The starting design is a helical minibinder of 88 residues that lays its second and third helices against YcfA, a putative RNA binding protein of the HicA-like mRNA interferase family from Streptosporangiales.

Target: MPPVPCVRGDRVVKALEKVGFAVVRISGSHRIMRHPDGRGTTVPVHSGRDLAKGTLRGILADVGMTPEELQKLL

Starting binder: SLKRRALRAMRDGIAAVLAGDVDGFDYQMWQLSKFAFRMSGREREAIQKFQDLLHELYEAVRAGDRARARSLLRQLEETMREFERAEQ

Predicted structure:
């Protein structure tokens, strides 16, 4: 599997917005995101902190995106 | 089962918060969202309530607010029981 990038959660939120996801609920530091086609995921946003790679892999799997596709949207 | 996995994620989320393990907390919050998405009715509502309380526990622990943390732990445990009892 290709490696996932080191990235902040807020940038992942913006990347997902570019492909049609929207934040529908905020629970503290977590953004619950949904796409009109029914896909959903949750992205942690902590100031000054990259997403853990295991969590980012899970988010990418939820949304059907490769690490390379994410990189192009960052 | 899906329900047993969700309960394990709930317990692991509490443990992560109490240990100061932000990565573990984030992972379990993400997992709980996946379980909620696959459930409905009272089960989904209980998971969402749990997530909100778990984040409050995270903040109380960071603030050193022990009384609030104890109160939130009791509410988290009750929410786990509500989830376990839910049939939907």
């Amino acid at each position: 599997m290709p490696p996932v990038p080191c990235v902040r959660g807020d940038r992942v939120v913006k990347a997902l917005e570019k492909v049609g996801f929207a934040v529908v609920r905020i629970s503290g530091s977590h953004r619950i995101m949904r796409h009109p086609d029914g896909r959903g995921t949750t992205v942690p946003v902590h100031s000054g902190r990259d997403l853990a790679k295991g969590t980012l892999r899970g988010i990418l799997a939820d949304v059907g995106m490769t690490p390379e596709e994410l990189q192009k949207l960052l | 089962s899906l329900k047993r996995r969700a309960l394990r994620a709930m317990r692991d989320g509490i443990a992560a918060v109490l240990a100061g393990d932000v990565d573990g907390f984030d992972y379990q919050m993400w997992q709980l969202s996946k379980f909620a998405f696959r459930m409905s009715g009272r089960e989904r509502e209980a998971i969402q309530k749990f997530q909100d309380l778990l984040h409050e526990l995270y903040e109380a622990v960071r603030a050193g607010d022990r009384a609030r943390a104890r109160s939130l732990l009791r509410q988290l445990e009750e929410t786990m029981r509500e989830f376990e009892r839910a049939e939907q």

The binder's second helix runs past the target's Arg49, His46, His30, Thr42, Asp62 and Arg34, while its third meets the stretch from Arg25 to Ser29 and reaches His46. Every structure and binding outcome here is a computer prediction, with nothing measured. Each mutant is built from the reference, the best design so far, and compared with it.

Does changing aspartate 23 to glutamine and tyrosine 27 to arginine cost us any binding?

Result: Yes, predicted binding falls sharply. Asp23 forms a salt bridge with the target's Arg49, while Tyr27 only grazes its Thr55. The mutant has no reliable pose; losing the bridge may matter, but we cannot separate the two changes.

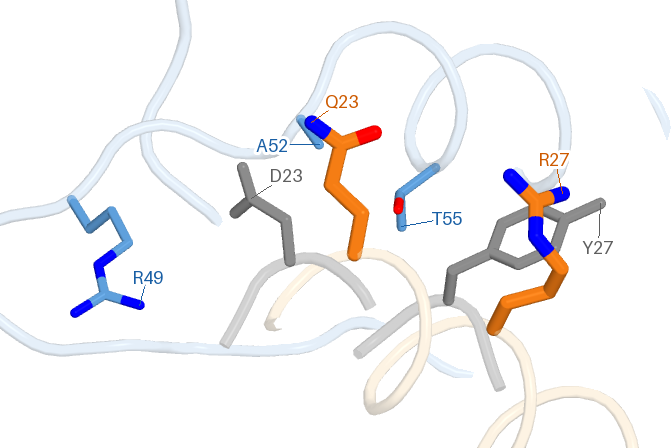
Aspartate 23 to glutamine and tyrosine 27 to arginine near the target's Arg49, Ala52 and Thr55, with old side chains gray, new ones orange and target residues blue. These views use one predicted model apiece and draw its polar contacts as dashes; the text follows the consensus of the predictions, so the two can differ.

If we built the phenylalanine 25 to tyrosine mutant, would it beat the reference?

Result: Probably not; they are predicted to be even. Either ring rests against the target's His30, and the added hydroxyl finds no partner.

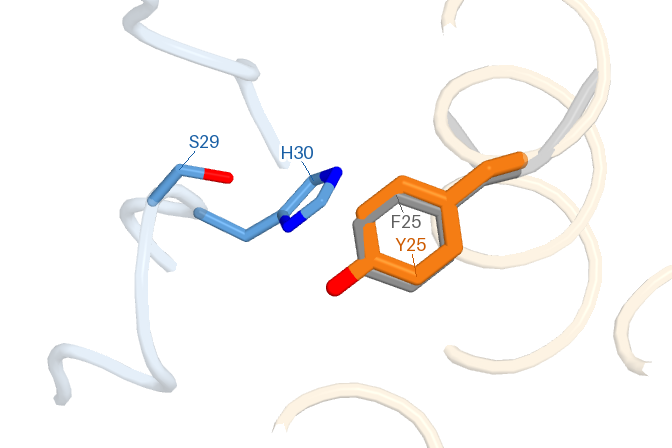
Phenylalanine 25 to tyrosine, with the target's Ser29 and His30.

Does phenylalanine 37 to serine compromise binding?

Result: No, it matches the reference in the prediction. Serine gives up the ring's contact with the target's Arg34, and the binder's Asp52 loses its salt bridge to the target's Arg25. Neither seems essential.

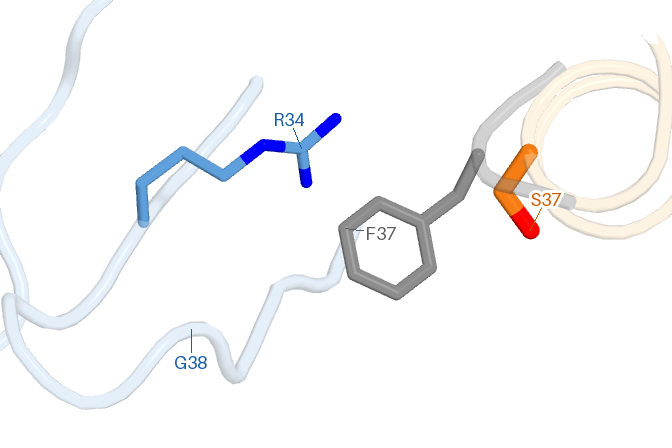
Phenylalanine 37 to serine, with the target's Arg34 and Gly38.

Judge valine 22 to glutamate together with phenylalanine 37 to tyrosine: does binding drop?

Result: Yes, computed binding drops. Glu22 keeps valine's contacts with the target's His46 and Arg49, adding a hydrogen bond and a salt bridge respectively. Tyr37 stays against the target's Arg34 and bonds to its Gly38 backbone. These gains leave the decline unexplained.

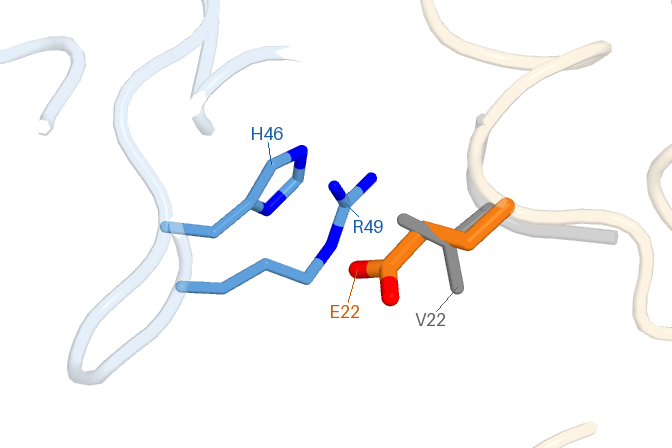
Valine 22 to glutamate, with the target's His46 and Arg49.

Does aspartate 52 to glutamate reduce affinity?

Result: No, predicted affinity seems steady. The longer acid keeps the salt bridge to the target's Arg25, and losing the hydrogen bond to its Ser27 carries no evident cost.

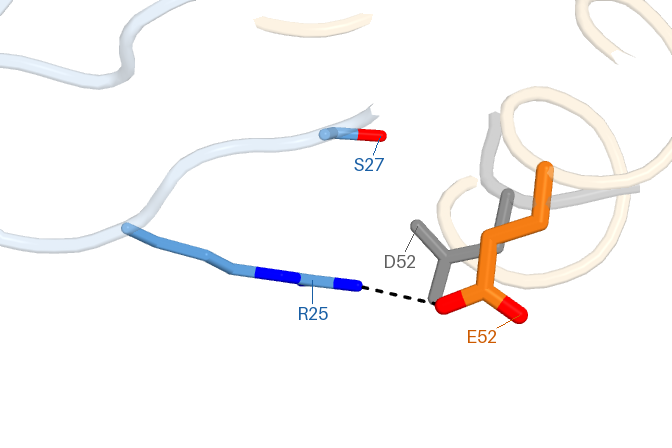
Aspartate 52 to glutamate, with the target's Arg25 and Ser27.

With valine 22 to isoleucine and aspartate 52 to histidine, does the binder hold on more tightly?

Result: Seemingly not; its modelled grip stays similar. Isoleucine, like valine, nestles against the target's His46 and Arg49. His52 makes no lasting contact, suggesting again that the bridge to the target's Arg25 is dispensable.

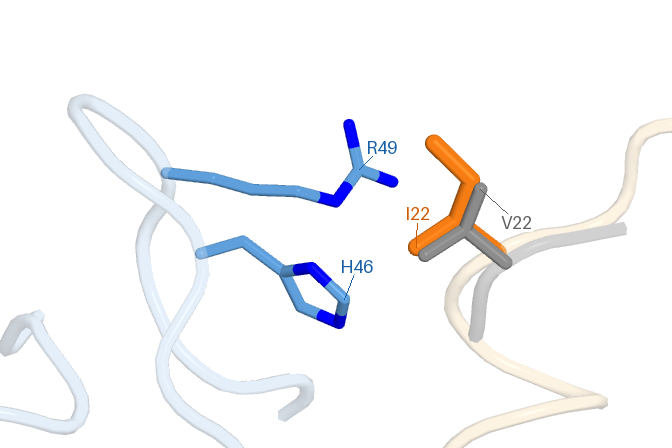
Valine 22 to isoleucine, with the target's His46 and Arg49.

Does valine 22 to isoleucine cost us anything when paired with tyrosine 58 to arginine?

Result: No, predicted binding holds. Ile22 again preserves valine's contacts. Arg58 only brushes the target's His46, where tyrosine sat snugly, so that ring appears optional.

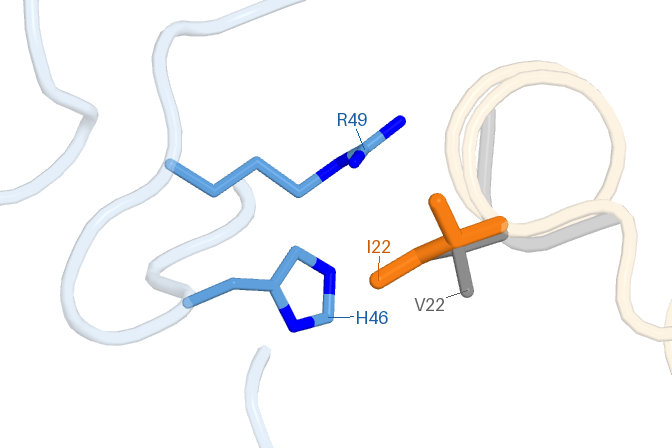
Valine 22 to isoleucine in this pairing, beside the target's His46 and Arg49.

Would an aspartate 26 to arginine mutant outdo the reference?

Result: Probably not; it is predicted to fall far short. Asp26 lies against the target's Pro44 and hydrogen-bonds to both its His30 and His46. Arginine yields no trustworthy pose, plausibly because a long, positive donor cannot replace a compact acceptor so near the target's Arg49.

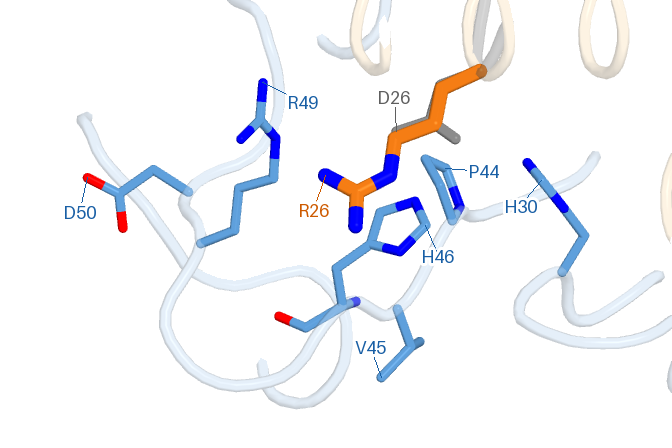
Aspartate 26 to arginine, laid onto the earlier design's pose, with the target's His30, Pro44, Val45, His46, Arg49 and Asp50.

Does aspartate 23 to glutamate compromise binding?

Result: Yes, the prediction is weaker. Aspartate pairs with the target's Arg49 and touches its Ala52, whereas glutamate leaves the binder's placement uncertain. The charge is unchanged, so side-chain length probably matters.

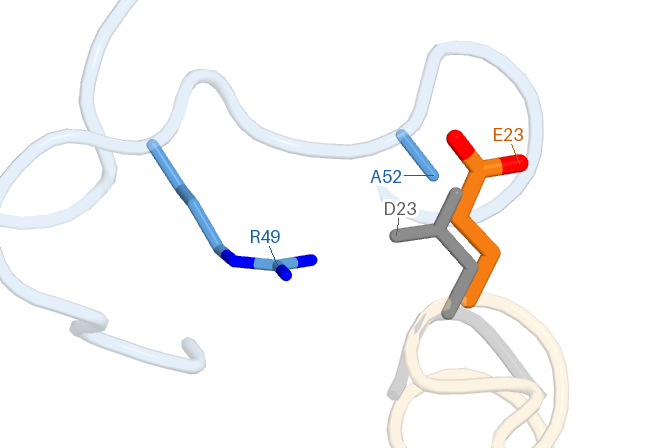
Aspartate 23 to glutamate, with the target's Arg49 and Ala52.

Consider aspartate 26 to tyrosine with glutamine 51 to tryptophan: does binding drop?

Result: Yes, computed binding drops steeply, and no dependable pose emerges. Gln51 only skims the target's Arg25 and Ser27, so removing the acid between the target's histidines is the likelier cause, though tryptophan may contribute.

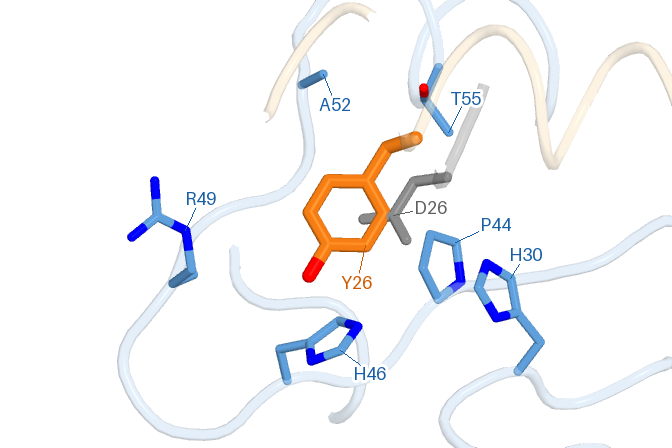
Aspartate 26 to tyrosine, with the target's His30, Pro44, His46, Arg49, Ala52 and Thr55.

Does aspartate 23 to serine lower affinity?

Result: Yes, predicted affinity seems to decrease, again without a settled pose. Serine is short but cannot form a salt bridge with the target's Arg49. Taken with glutamate, it suggests that this position needs both aspartate's charge and its reach.

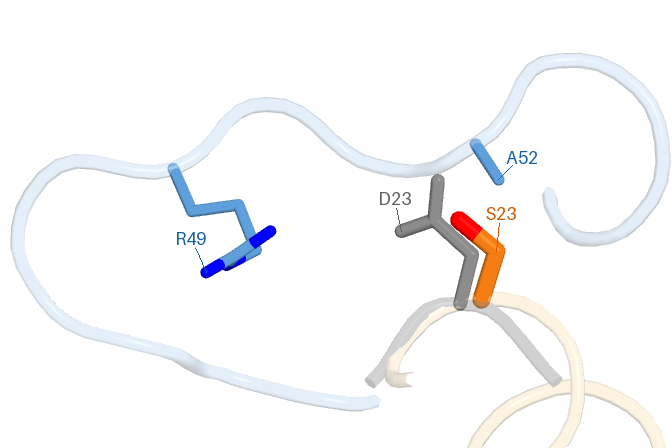
Aspartate 23 to serine, with the target's Arg49 and Ala52.

Does the histidine 55 to aspartate mutant grip more tightly?

Result: Seemingly yes, in the model. Histidine simply leans on the target's Gly28 and Ser29. Aspartate stays against Gly28 and hydrogen-bonds to the Ser29 backbone and His30, suggesting that a small acceptor suits this loop. This mutant becomes the reference.

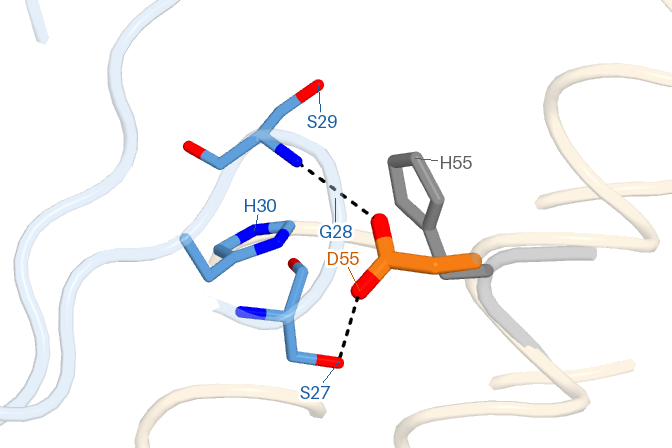
Histidine 55 to aspartate, with the target's Ser27, Gly28, Ser29 and His30.

Is there a cost to changing glycine 24 to arginine?

Result: No, predicted binding holds. Neither residue keeps in contact with the target, which probably explains the indifference.

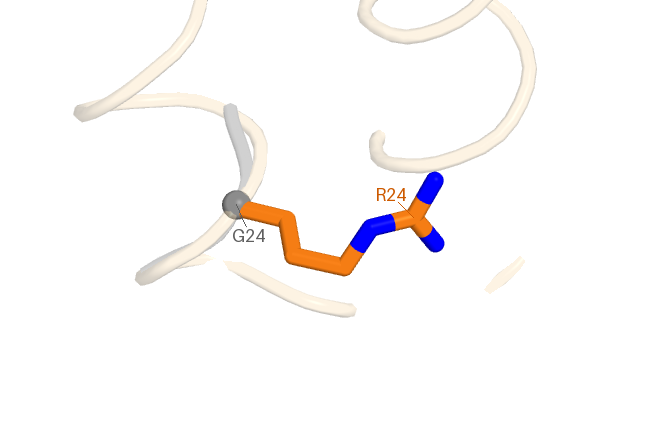
Glycine 24 to arginine, with no target residue close enough to draw.

Suppose we built tyrosine 27 to histidine: would it beat the reference?

Result: Probably not; we expect a tie. Both rings make only glancing contact with the target's Thr55, as befits a position at the rim.

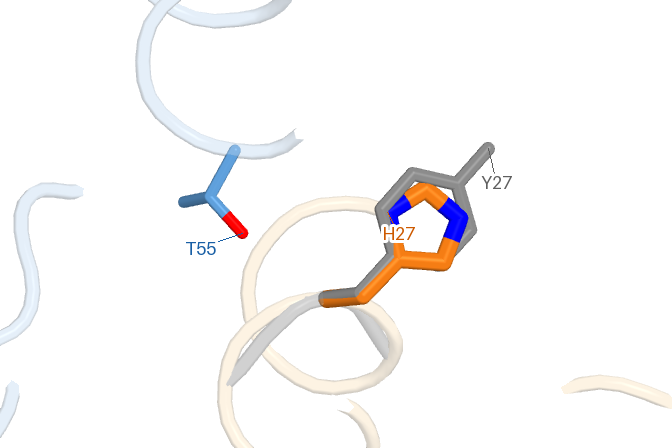
Tyrosine 27 to histidine, with the target's Thr55.

Does tryptophan 30 to arginine compromise binding?

Result: No, it is a large predicted improvement. Tryptophan lies against the target's Gly58 and hydrogen-bonds to its Asp62. Arginine retains the Gly58 contact, reaches the target's Thr42 and forms a salt bridge with Asp62, so complementary charge is a likely reason. The binder's Gln51 and Asp52 also gain backbone hydrogen bonds to the target's Ser27. We carry this change forward.

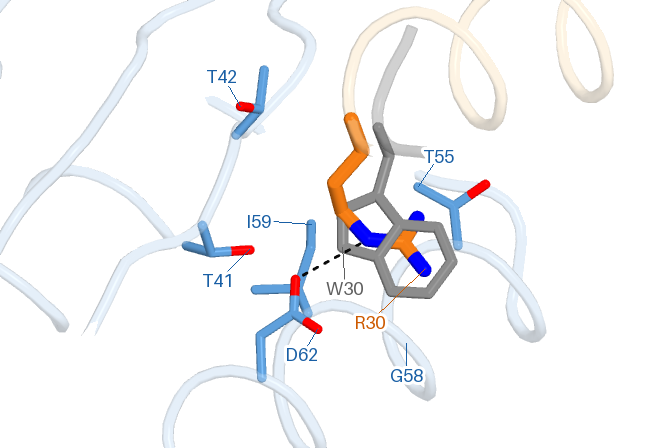
Tryptophan 30 to arginine, with the target's Thr41, Thr42, Thr55, Gly58, Ile59 and Asp62.

Judge phenylalanine 25 to tryptophan with lysine 34 to glutamine: does binding drop?

Result: No, computed binding climbs. The larger ring touches the target's His46 as well as its His30. Gln34 surrenders lysine's salt bridge to the target's Asp62, perhaps affordable now that the binder's Arg30 supplies one. Neither change can be credited alone, and both enter the reference.

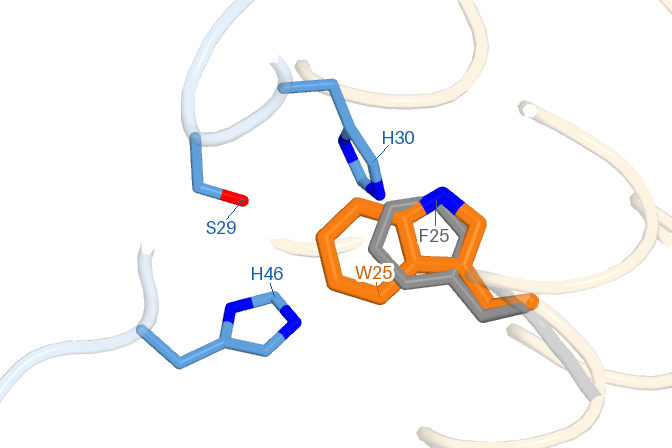
Phenylalanine 25 to tryptophan, with the target's Ser29, His30 and His46.

Does glutamine 48 to glutamate reduce affinity?

Result: No, predicted affinity seems steady. Glutamate stays against the target's Arg25 and adds a salt bridge, whose benefit may be offset by the cost of shedding water.

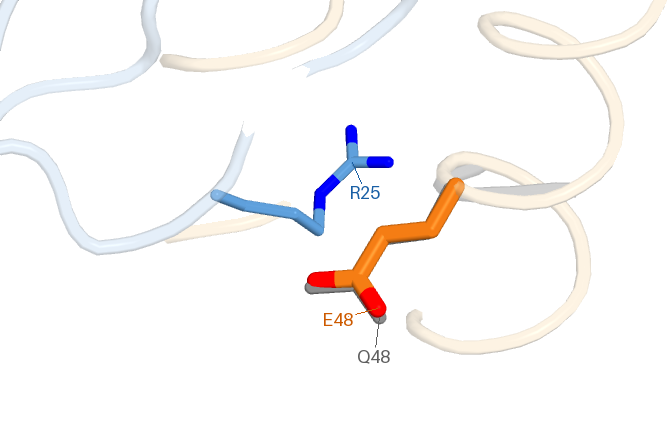
Glutamine 48 to glutamate, with the target's Arg25.

Does the aspartate 55 to asparagine mutant hold on more tightly?

Result: Seemingly not; its modelled grip stays similar. In the reference, Asp55 now hydrogen-bonds to the target's Ser27 and His30, while asparagine retains only contact with its Gly28. Those lost bonds do not account for a tie; small size and polarity may matter more here than charge.

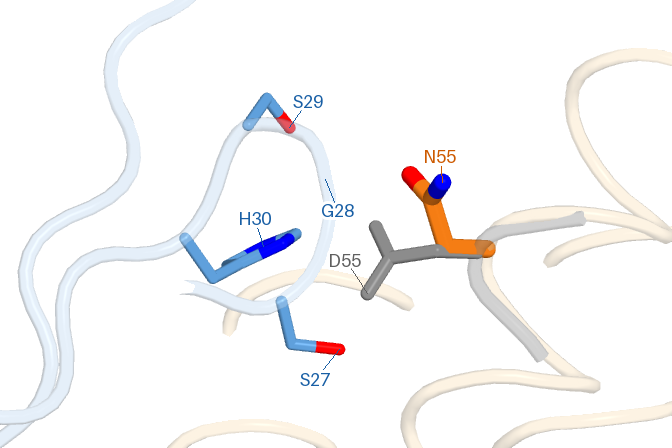
Aspartate 55 to asparagine, with the target's Ser27, Gly28, Ser29 and His30.

The best design overall carries histidine 55 to aspartate, tryptophan 30 to arginine, phenylalanine 25 to tryptophan and lysine 34 to glutamine. It is predicted to bind far better than the start, with a confidently modelled interface.

Final binder: SLKRRALRAMRDGIAAVLAGDVDGWDYQMRQLSQFAFRMSGREREAIQKFQDLLDELYEAVRAGDRARARSLLRQLEETMREFERAEQ

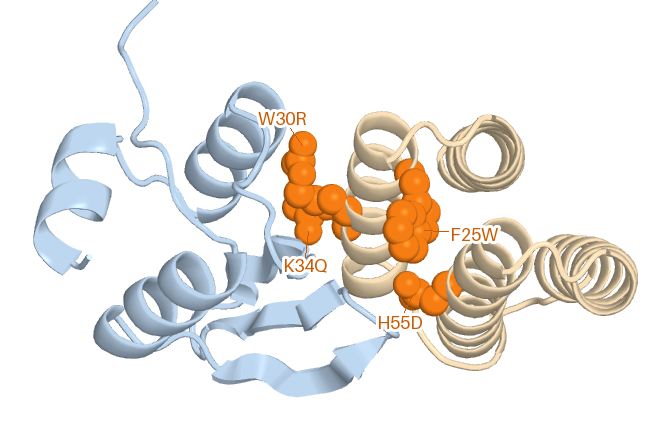
The final complex, with the target pale blue, the binder pale orange and side chains that differ from the start as orange spheres.

What does this target want from a binder? The predictions favor aspartate at 23 facing the target's Arg49, aspartate at 26 between its His30 and His46, and arginine at 30 paired with its Asp62. They also favor a small polar residue at binder position 55, beside the target's Gly28 loop, and support an aromatic ring at 25, with Trp25 and Gln34 tested only together. Binder positions 24, 27, 37, 48, 52 and 58 look more forgiving, and valine or isoleucine serves at 22.

The predictions argue against lengthening or neutralizing the binder's Asp23, putting bulky residues at 26, or combining Glu22 with Tyr37. An extra salt bridge alone is no assurance of better predicted binding.